# Reading an antibody interface on an HxlR-family regulator, one change at a time

The surface covered here has two characters. One side is a stretch of helix crowded with acidic side chains; the other is a pair of strands offering arginines, a tyrosine and a cysteine. It belongs to a bacterial transcriptional regulator of the HxlR family, and the binder is an antibody Fv, a heavy-chain and a light-chain variable domain. Every structure and every binding outcome below comes from a prediction model, not from an experiment.

Target sequence: MNSQDTPPTIKNFAEPCPFESLLRLLLGQWTPLIIWTLQTKGELRFTELKHEVQGISGRVLTERLRQLEQHDIISRRYVAAIPPQVSYCLTDRGEELRDVLTPLNSLARRWVSEDIEKYSTQN
Starting binder, heavy chain then light chain: VH: EVQLQQSGAELVKPGASVKLSCKASGYTYTNLAIHWVKQRPGRGLEWIGRINFKYGIIKYNLKFKSKATLTVDKPSSTAYMQLSSLTSEDSAVYYCARLGSGFFDSGIYWGQGTTLTVSS VL: QAVVTQESALTTSPGETVTLTCRSSTGDVTILPNANWVQEKPRHLFTGLIGGASKRLPGVPARFSGSLIGNKAALTITGAQTEDEAIYFCALRNGLIWVFGGGTKLTVL

A model of the two together, with the target as the first chain:
Amino acid sequence: MNSQDTPPTIKNFAEPCPFESLLRLLLGQWTPLIIWTLQTKGELRFTELKHEVQGISGRVLTERLRQLEQHDIISRRYVAAIPPQVSYCLTDRGEELRDVLTPLNSLARRWVSEDIEKYSTQN
Amino acid sequence: EVQLQQSGAELVKPGASVKLSCKASGYTYTNLAIHWVKQRPGRGLEWIGRINFKYGIIKYNLKFKSKATLTVDKPSSTAYMQLSSLTSEDSAVYYCARLGSGFFDSGIYWGQGTTLTVSS
Amino acid sequence: QAVVTQESALTTSPGETVTLTCRSSTGDVTILPNANWVQEKPRHLFTGLIGGASKRLPGVPARFSGSLIGNKAALTITGAQTEDEAIYFCALRNGLIWVFGGGTKLTVL
């Protein structure tokens, strides 16, 4: 008997659940910064992206980009140059993350500003 | 399903500008990008560029960057392509197209095309 | 820039199987899995056939199939029909940029 009014039980459909899957992708080390960088600076070559995300190794960047491409968050483009190069940009799906990351950045900046003001008034 | 309805044929003079439209009917909740493609007789297909409805983010084929201007009007769900300084080389059929929405739909879905004739 | 190569013309007969191919001149085979096949019939009627190299789009007859063969994307028409006479374009996506082949004119005699 199929009851359309019964909420679906969250188990084992495509574990992990959709929310958890997105969280695992976004909360990986460096991943939010990679996405933020592409959002703010546009299409970047691998070496440019590695420079912008300070501290990331080439190996870790490669793995994170592969994961993001696999989830259709970024798109890889072959650049016919000498030597040949690869660049990355956000997909339309990846651009939707601006609705998450922009408010997060605003919150982070506000908290830092509040902390600075607190120390200034305590002088 | 999102369907693309393009504006009608245009006959224009050299040096003029024209604005072609592509209405995305049935658009409700998907993030949508509209691509524009040029077809000249015997010349195959050329990708002109794309624009994202939600954020207005644009990418152009460098060949067309000084020729074409892409815009969107969210309330009417309509994308536009303006072609400037028209010459006979701009006579073509212009298509708008979109990718399938959803994880499992990787296809390209086409509008019906708009014929532009640039003639003295 | 990338050049996408297709046969310029092919001829087949009703009931026969014909295969059209699509290859990127850059040699970057990683974009072949995103290949799309598009049919153009008279009066500029464009119909998508295949996306993701092998996924038949809604409403497309089962005789159309897509595959990857070596360094090429392939469109196979199994049991060609006279109405399949058309021009077939391959589209590859390189990042957000679309690149088209020159099209294959299929004649069904």

Residues are numbered sequentially along each chain, not by an antibody scheme.

In the starting design, the heavy chain faces the target's acidic helix. Heavy-chain R50 forms a salt bridge with target D92, K54 does the same with D99, and Y55 lies across E95, E96, R98 and D99. The light chain covers the strands: N94 and G95 meet S75, R76, R77 and Y78, while L96 sits against C89 and I97 against R77.

Each mutant is built on the incumbent, the best design so far, which at first is the starting design.

## Light-chain K to N at position 55

Light-chain K55 sits in CDR-L2 and has no lasting contact with the target. Does trading its positive charge for a small polar group matter?

The change is predicted to impair binding severely, and the incumbent stays. The model no longer settles on a trustworthy placement for the mutant. The contacts don't explain this, since K55 had none to lose.

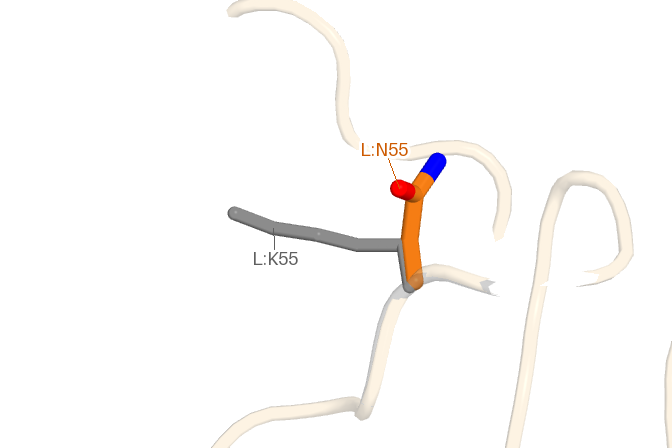
Light-chain K to N at position 55, mutant laid onto the earlier pose, with the old side chain gray and the new one orange; no target residue (blue in these views) is close enough to be drawn. Dashes in these pictures mark polar contacts in a single prediction; the description keeps to bonds found in a majority of the models.

## Light-chain L to D at position 96

Light-chain L96, in CDR-L3, rests against target C89. What happens when this greasy side chain becomes a charged one?

Computed binding goes down sharply, so the incumbent is kept. No reliable placement emerges. A likely reason is that aspartate's charge is a poor substitute for leucine's nonpolar contact with C89.

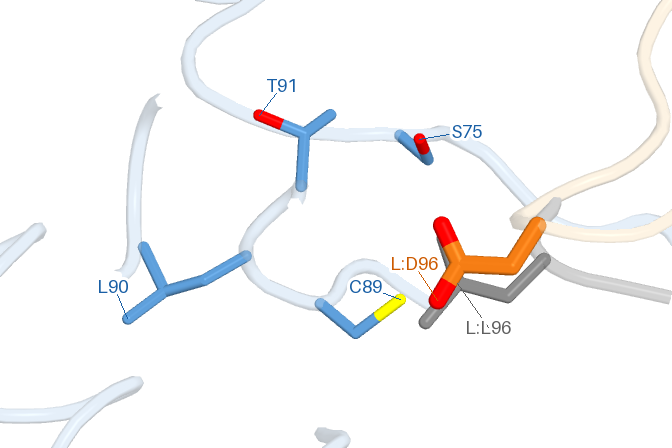
Light-chain L to D at position 96, with target residues S75, C89, L90 and T91.

## Heavy-chain N to I at 52; light-chain D to E at 28, L to A at 96, I to Y at 97

Four changes arrive together. Heavy-chain N52 hydrogen-bonds to target D92; light-chain D28 grazes R76 and Y78, L96 covers C89, and I97 covers R77. Can the interface absorb all four?

It roughly can: the mutant is expected to bind about as well as the incumbent, which stays. The pose shifts. Heavy-chain I52 now leans on E95, while light-chain A96 and Y97 only skim C89 and R77, and E28 has no lasting contact. Heavy-chain A33 and H35 pick up D92 as N31 lets go of it. These gains may offset the losses, though no single change can be credited.

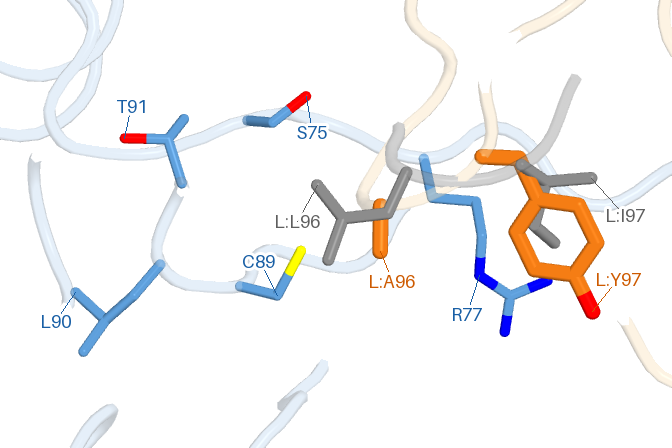
Light-chain L to A at position 96 and I to Y at position 97, with target residues S75, R77, C89, L90 and T91.

## Heavy-chain S to Y at position 106

Heavy-chain S106 lies in CDR-H3 without a steady target contact. Is there room for a large aromatic ring?

The mutant underperforms the incumbent in silico by a wide margin and is dropped. Its placement is too uncertain to read. Tyrosine's much greater bulk may disturb the loop, but the contacts can't confirm that.

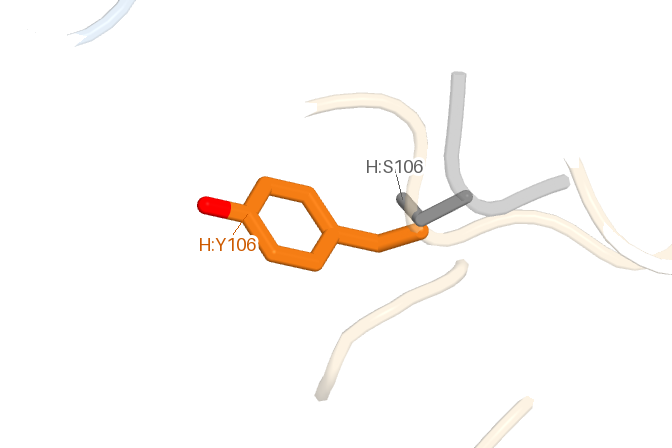
Heavy-chain S to Y at position 106; no target residue is close enough to be drawn.

## Heavy-chain A to T at 33; light-chain N to Y at 94

Heavy-chain A33 just reaches target D92. Light-chain N94 does more: it lies on R77, and its side chain hydrogen-bonds to the backbone of Y78. Would larger side chains hold on better?

This pair is expected to hurt binding badly, and the incumbent remains. The model finds no dependable pose. Tyrosine may be too large to replace N94's compact polar contact, but the two changes can't be separated.

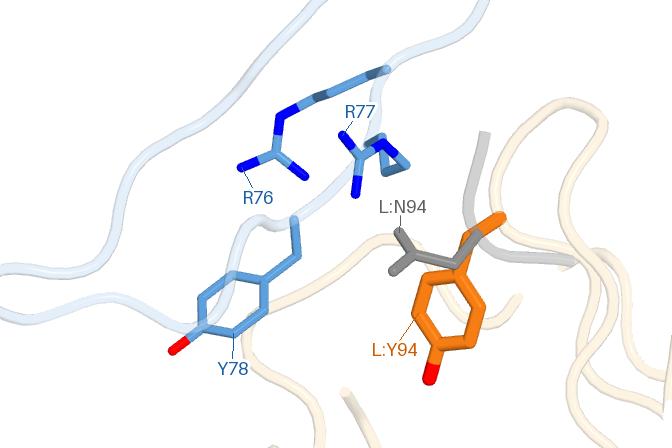
Light-chain N to Y at position 94, mutant laid onto the earlier pose, with target residues R76, R77 and Y78.

## Heavy-chain F to P at position 103

Heavy-chain F103, in CDR-H3, lightly touches target R93. How much rides on that ring?

On this background, a great deal: the change is predicted to impair binding strongly, and the incumbent holds. The mutant's placement can't be trusted. Losing one faint contact hardly accounts for so large a drop, so the cause stays open.

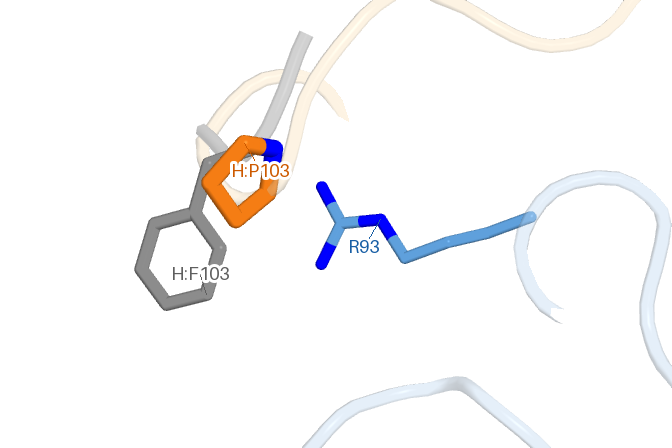
Heavy-chain F to P at position 103, mutant laid onto the earlier pose, with target residue R93.

## Heavy-chain N to H at 31 and Y to Q at 55; light-chain N to E at 94 and L to Q at 96

All four old residues work at the interface. Heavy-chain N31 bonds to the backbone of target D92 and touches E96; Y55 spans E95 to D99 and hydrogen-bonds to D99. Light-chain N94 holds R77 and Y78, and L96 covers C89. Can new polar groups take over?

Computed binding falls steeply, leaving the incumbent in place, and no credible pose remains. Giving up the nonpolar bulk of Y55 and L96 may contribute, though the blame can't be divided among the four.

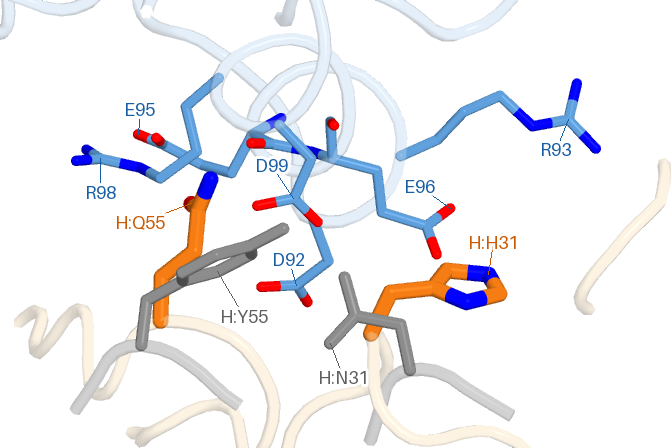
Heavy-chain Y to Q at position 55 and N to H at position 31, mutant laid onto the earlier pose, with target residues D92, R93, E95, E96, R98 and D99.

## Heavy-chain G to S at 102; light-chain I to F at 97

Heavy-chain G102 has no firm target contact, whereas light-chain I97 lies against target R77. Does a small polar group in one loop and a ring in the other shift the balance?

Hardly: predicted binding is level with the incumbent, which is retained. F97 still covers R77, and S102 finds no partner. Nearby, heavy-chain F103 gains D72 while light-chain T26 loses Y78, a trade that may leave little net effect.

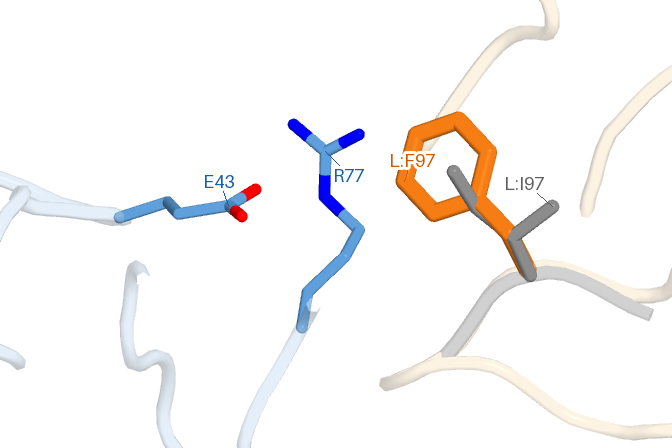
Light-chain I to F at position 97, with target residues E43 and R77.

## Heavy-chain A to K at 33 and R to S at 50; light-chain D to E at 28 and L to R at 96

Heavy-chain R50 forms the salt bridge with target D92, which A33 also brushes. Light-chain D28 skims R76 and Y78, and L96 covers C89. What if positive charge leaves one position and appears at two others?

The mutant is predicted to bind far worse, and the incumbent carries on. No pose is dependable. Serine has no charge with which to replace R50's salt bridge, a plausible part of the loss, but four changes are mixed here.

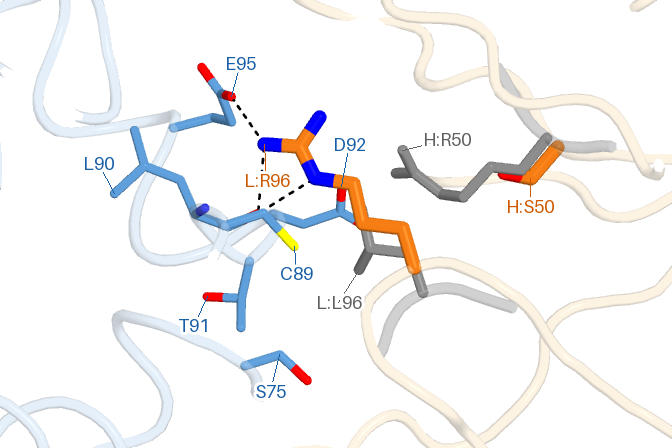
Light-chain L to R at position 96 and heavy-chain R to S at position 50, with target residues S75, C89, L90, T91, D92 and E95.

## Heavy-chain A to V at 33 and I to N at 108

Heavy-chain A33 only brushes target D92, and I108, in CDR-H3, has no steady contact. Could a little more bulk at one and polarity at the other help?

The pair is predicted to improve binding and becomes the new incumbent. V33 now rests on D92, while N108 still touches nothing. The pose shifts too: heavy-chain F104 reaches D72 and R93, and light-chain R93 forms a salt bridge with D72, at the cost of N31's packing on D92 and light-chain T30's bond to R76. Valine's extra size may help, but the two changes are not separated.

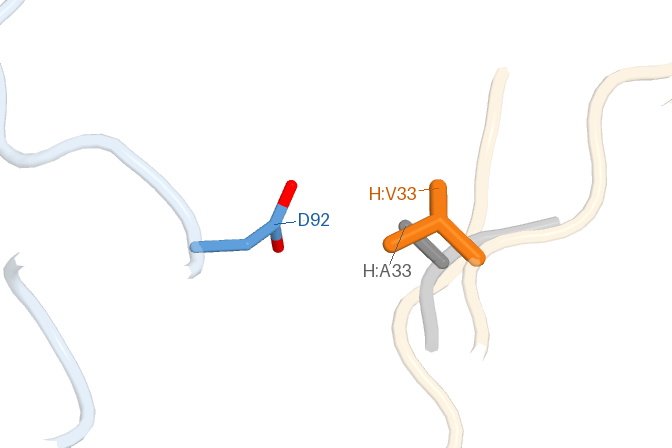
Heavy-chain A to V at position 33, with target residue D92.

## Heavy-chain Y to L at 55; light-chain G to T at 95

In the new incumbent, heavy-chain Y55 still spans target E95, E96, R98 and D99, with a hydrogen bond to D99. Light-chain G95 uses its backbone to bond with S75 and R76. Can leucine and threonine fill in?

Binding is expected to suffer heavily, so the incumbent is unchanged. The model offers no secure placement. Leucine's side chain can't hydrogen-bond to D99, which may matter, but threonine could equally be at fault.

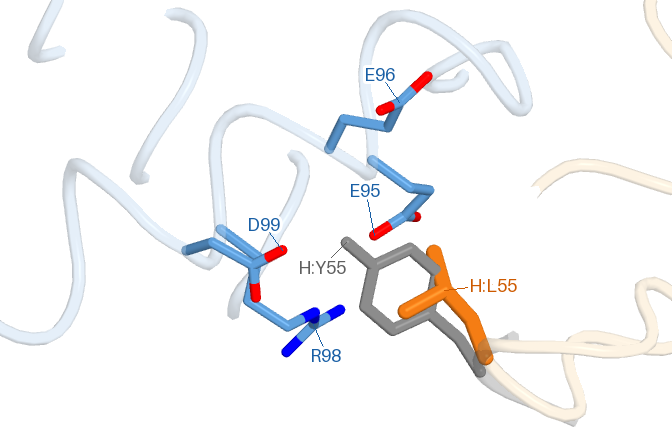
Heavy-chain Y to L at position 55, mutant laid onto the earlier pose, with target residues E95, E96, R98 and D99.

## Light-chain T to D at position 26

Light-chain T26, in CDR-L1, now merely brushes target Y78. Does a negative charge there make a difference?

Almost none: computed binding is essentially unchanged, and the incumbent stays. D26 brushes Y78 just as lightly, which fits a position contributing little in this pose.

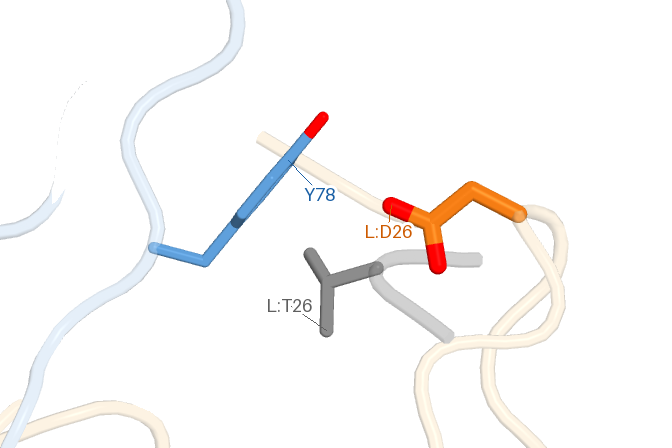
Light-chain T to D at position 26, old binder laid onto the mutant's pose, with target residue Y78.

## Light-chain I to F at position 97

This change appeared earlier with a partner; now it stands alone on the newer incumbent, where I97 only skims target R77. Is the ring worth more here?

The mutant outperforms the incumbent in silico and replaces it. F97 rests firmly against R77. The broader aromatic side chain probably gives the arginine more surface to lie against.

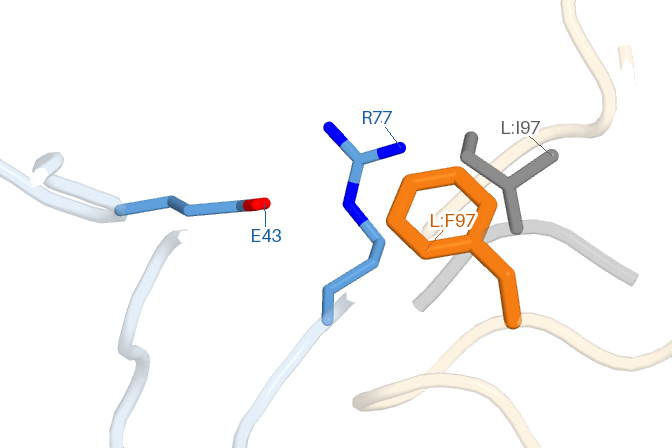
Light-chain I to F at position 97, with target residues E43 and R77.

## Heavy-chain N to R at 31; light-chain D to L at 28, G to Y at 95, F to Q at 97

Heavy-chain N31 now bonds to target E96. On the light chain, D28 grazes Y78, G95 pairs backbone to backbone with R76, and the newly installed F97 covers R77. Might an arginine near the acidic helix outweigh the rest?

Computed binding drops a long way, and the incumbent is kept. No convincing pose survives. Tyrosine's bulk at G95 may upset the close backbone pairing, but any of the four could be responsible.

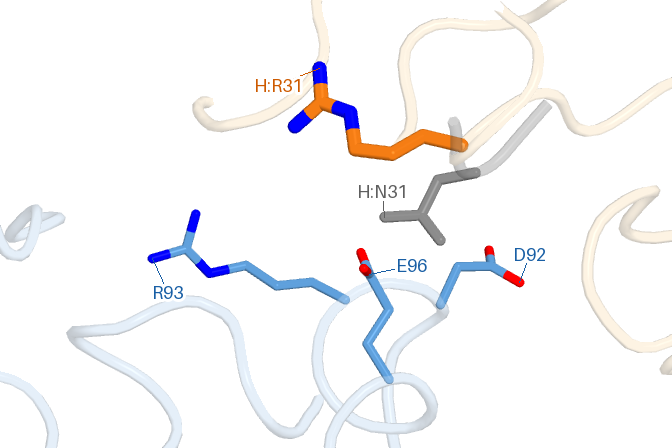
Heavy-chain N to R at position 31, mutant laid onto the earlier pose, with target residues D92, R93 and E96.

## Heavy-chain Y to F at 55; light-chain T to N at 26, D to I at 28, R to G at 93

Heavy-chain Y55 keeps its broad contact with the acidic helix and its bond to target D99. Light-chain T26 and D28 graze Y78, and R93 lightly touches D72, S75 and T91. What does it cost to remove one hydroxyl and one positive charge, among other things?

The set is predicted to weaken binding greatly and goes no further. Its placement is unreliable. Phenylalanine keeps the ring but loses the hydroxyl that could bond to D99, one possible factor among four changes.

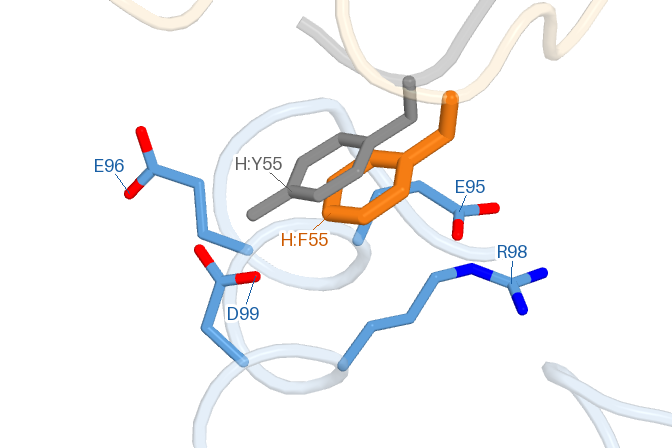
Heavy-chain Y to F at position 55, with target residues E95, E96, R98 and D99.

## Heavy-chain G to S at 102 and F to P at 103; light-chain T to I at 26 and K to N at 55

Three of these changes have been seen before, on older backgrounds. Heavy-chain G102 and light-chain K55 have no steady contact, heavy-chain F103 currently lies on target I10, and light-chain T26 skims Y78. How do they behave together?

This time binding is predicted to improve, and the mutant becomes the incumbent. S102 hydrogen-bonds to D72 and I26 settles on A80, while P103 and N55 touch nothing lasting. The new contacts may explain the gain, but the credit can't be assigned. Nor do the contacts show why P103 and N55, each harmful alone on the starting design, are tolerated here.

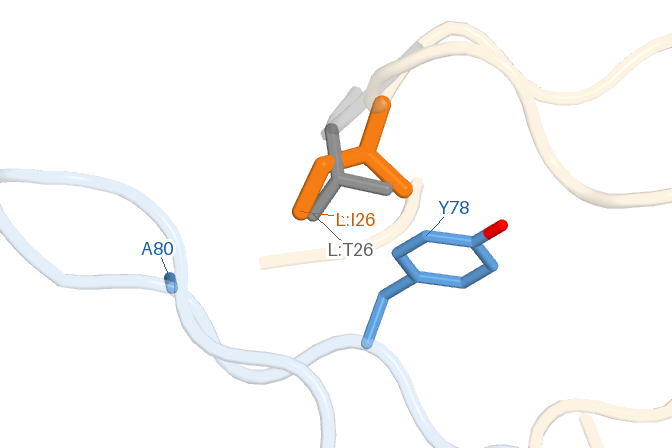
Light-chain T to I at position 26, with target residues Y78 and A80.

## What this target wants from a binder

The last mutant is the overall best, predicted to bind far better than the starting design, with moderate confidence in its interface.

Final binder, heavy chain then light chain: VH: EVQLQQSGAELVKPGASVKLSCKASGYTYTNLVIHWVKQRPGRGLEWIGRINFKYGIIKYNLKFKSKATLTVDKPSSTAYMQLSSLTSEDSAVYYCARLGSSPFDSGNYWGQGTTLTVSS VL: QAVVTQESALTTSPGETVTLTCRSSIGDVTILPNANWVQEKPRHLFTGLIGGASNRLPGVPARFSGSLIGNKAALTITGAQTEDEAIYFCALRNGLFWVFGGGTKLTVL

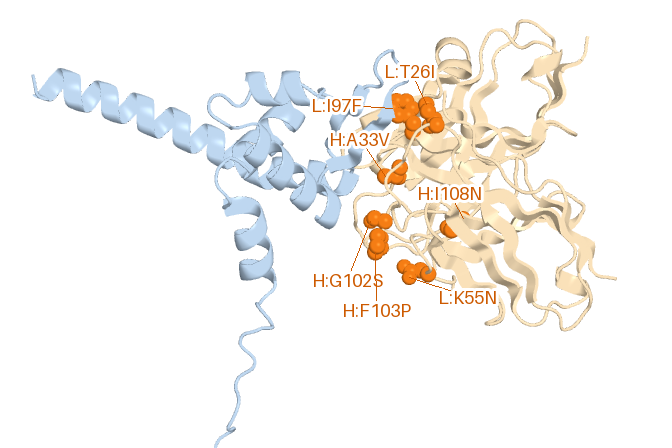
The whole final complex, target pale blue and binder pale orange, with side chains that differ from the start shown as orange spheres.

On the acidic helix, the predictions favor positive and hydrogen-bonding heavy-chain residues: R50 by target D92, K54 by D99, and Y55 across E95, E96 and R98 with a bond to D99. K54 was never varied. Q, L and F at position 55 all fell in losing groups, so keeping tyrosine is the cautious choice, not a proven need. Valine at 33 suits D92 in a winning pair, whereas threonine and lysine appeared only in losing groups.

On the strands, the light chain seems to want a nonpolar side chain at 96, against C89. Aspartate alone was severely harmful there, while alanine was tolerated in a mixed set. Phenylalanine at 97, over R77, has the clearest support, having helped on its own. N94 and G95 are best left alone, though their replacements were never tested singly. Near D72, light-chain R93 and heavy-chain S102 offer a charge and a hydrogen bond that look useful.

The predictions also advise caution away from the contacts. Tyrosine at heavy-chain 106 was very costly without any contact being lost, and proline at heavy-chain 103 and asparagine at light-chain 55 went from harmful to acceptable as their surroundings changed. A change judged on one background deserves another look on the next.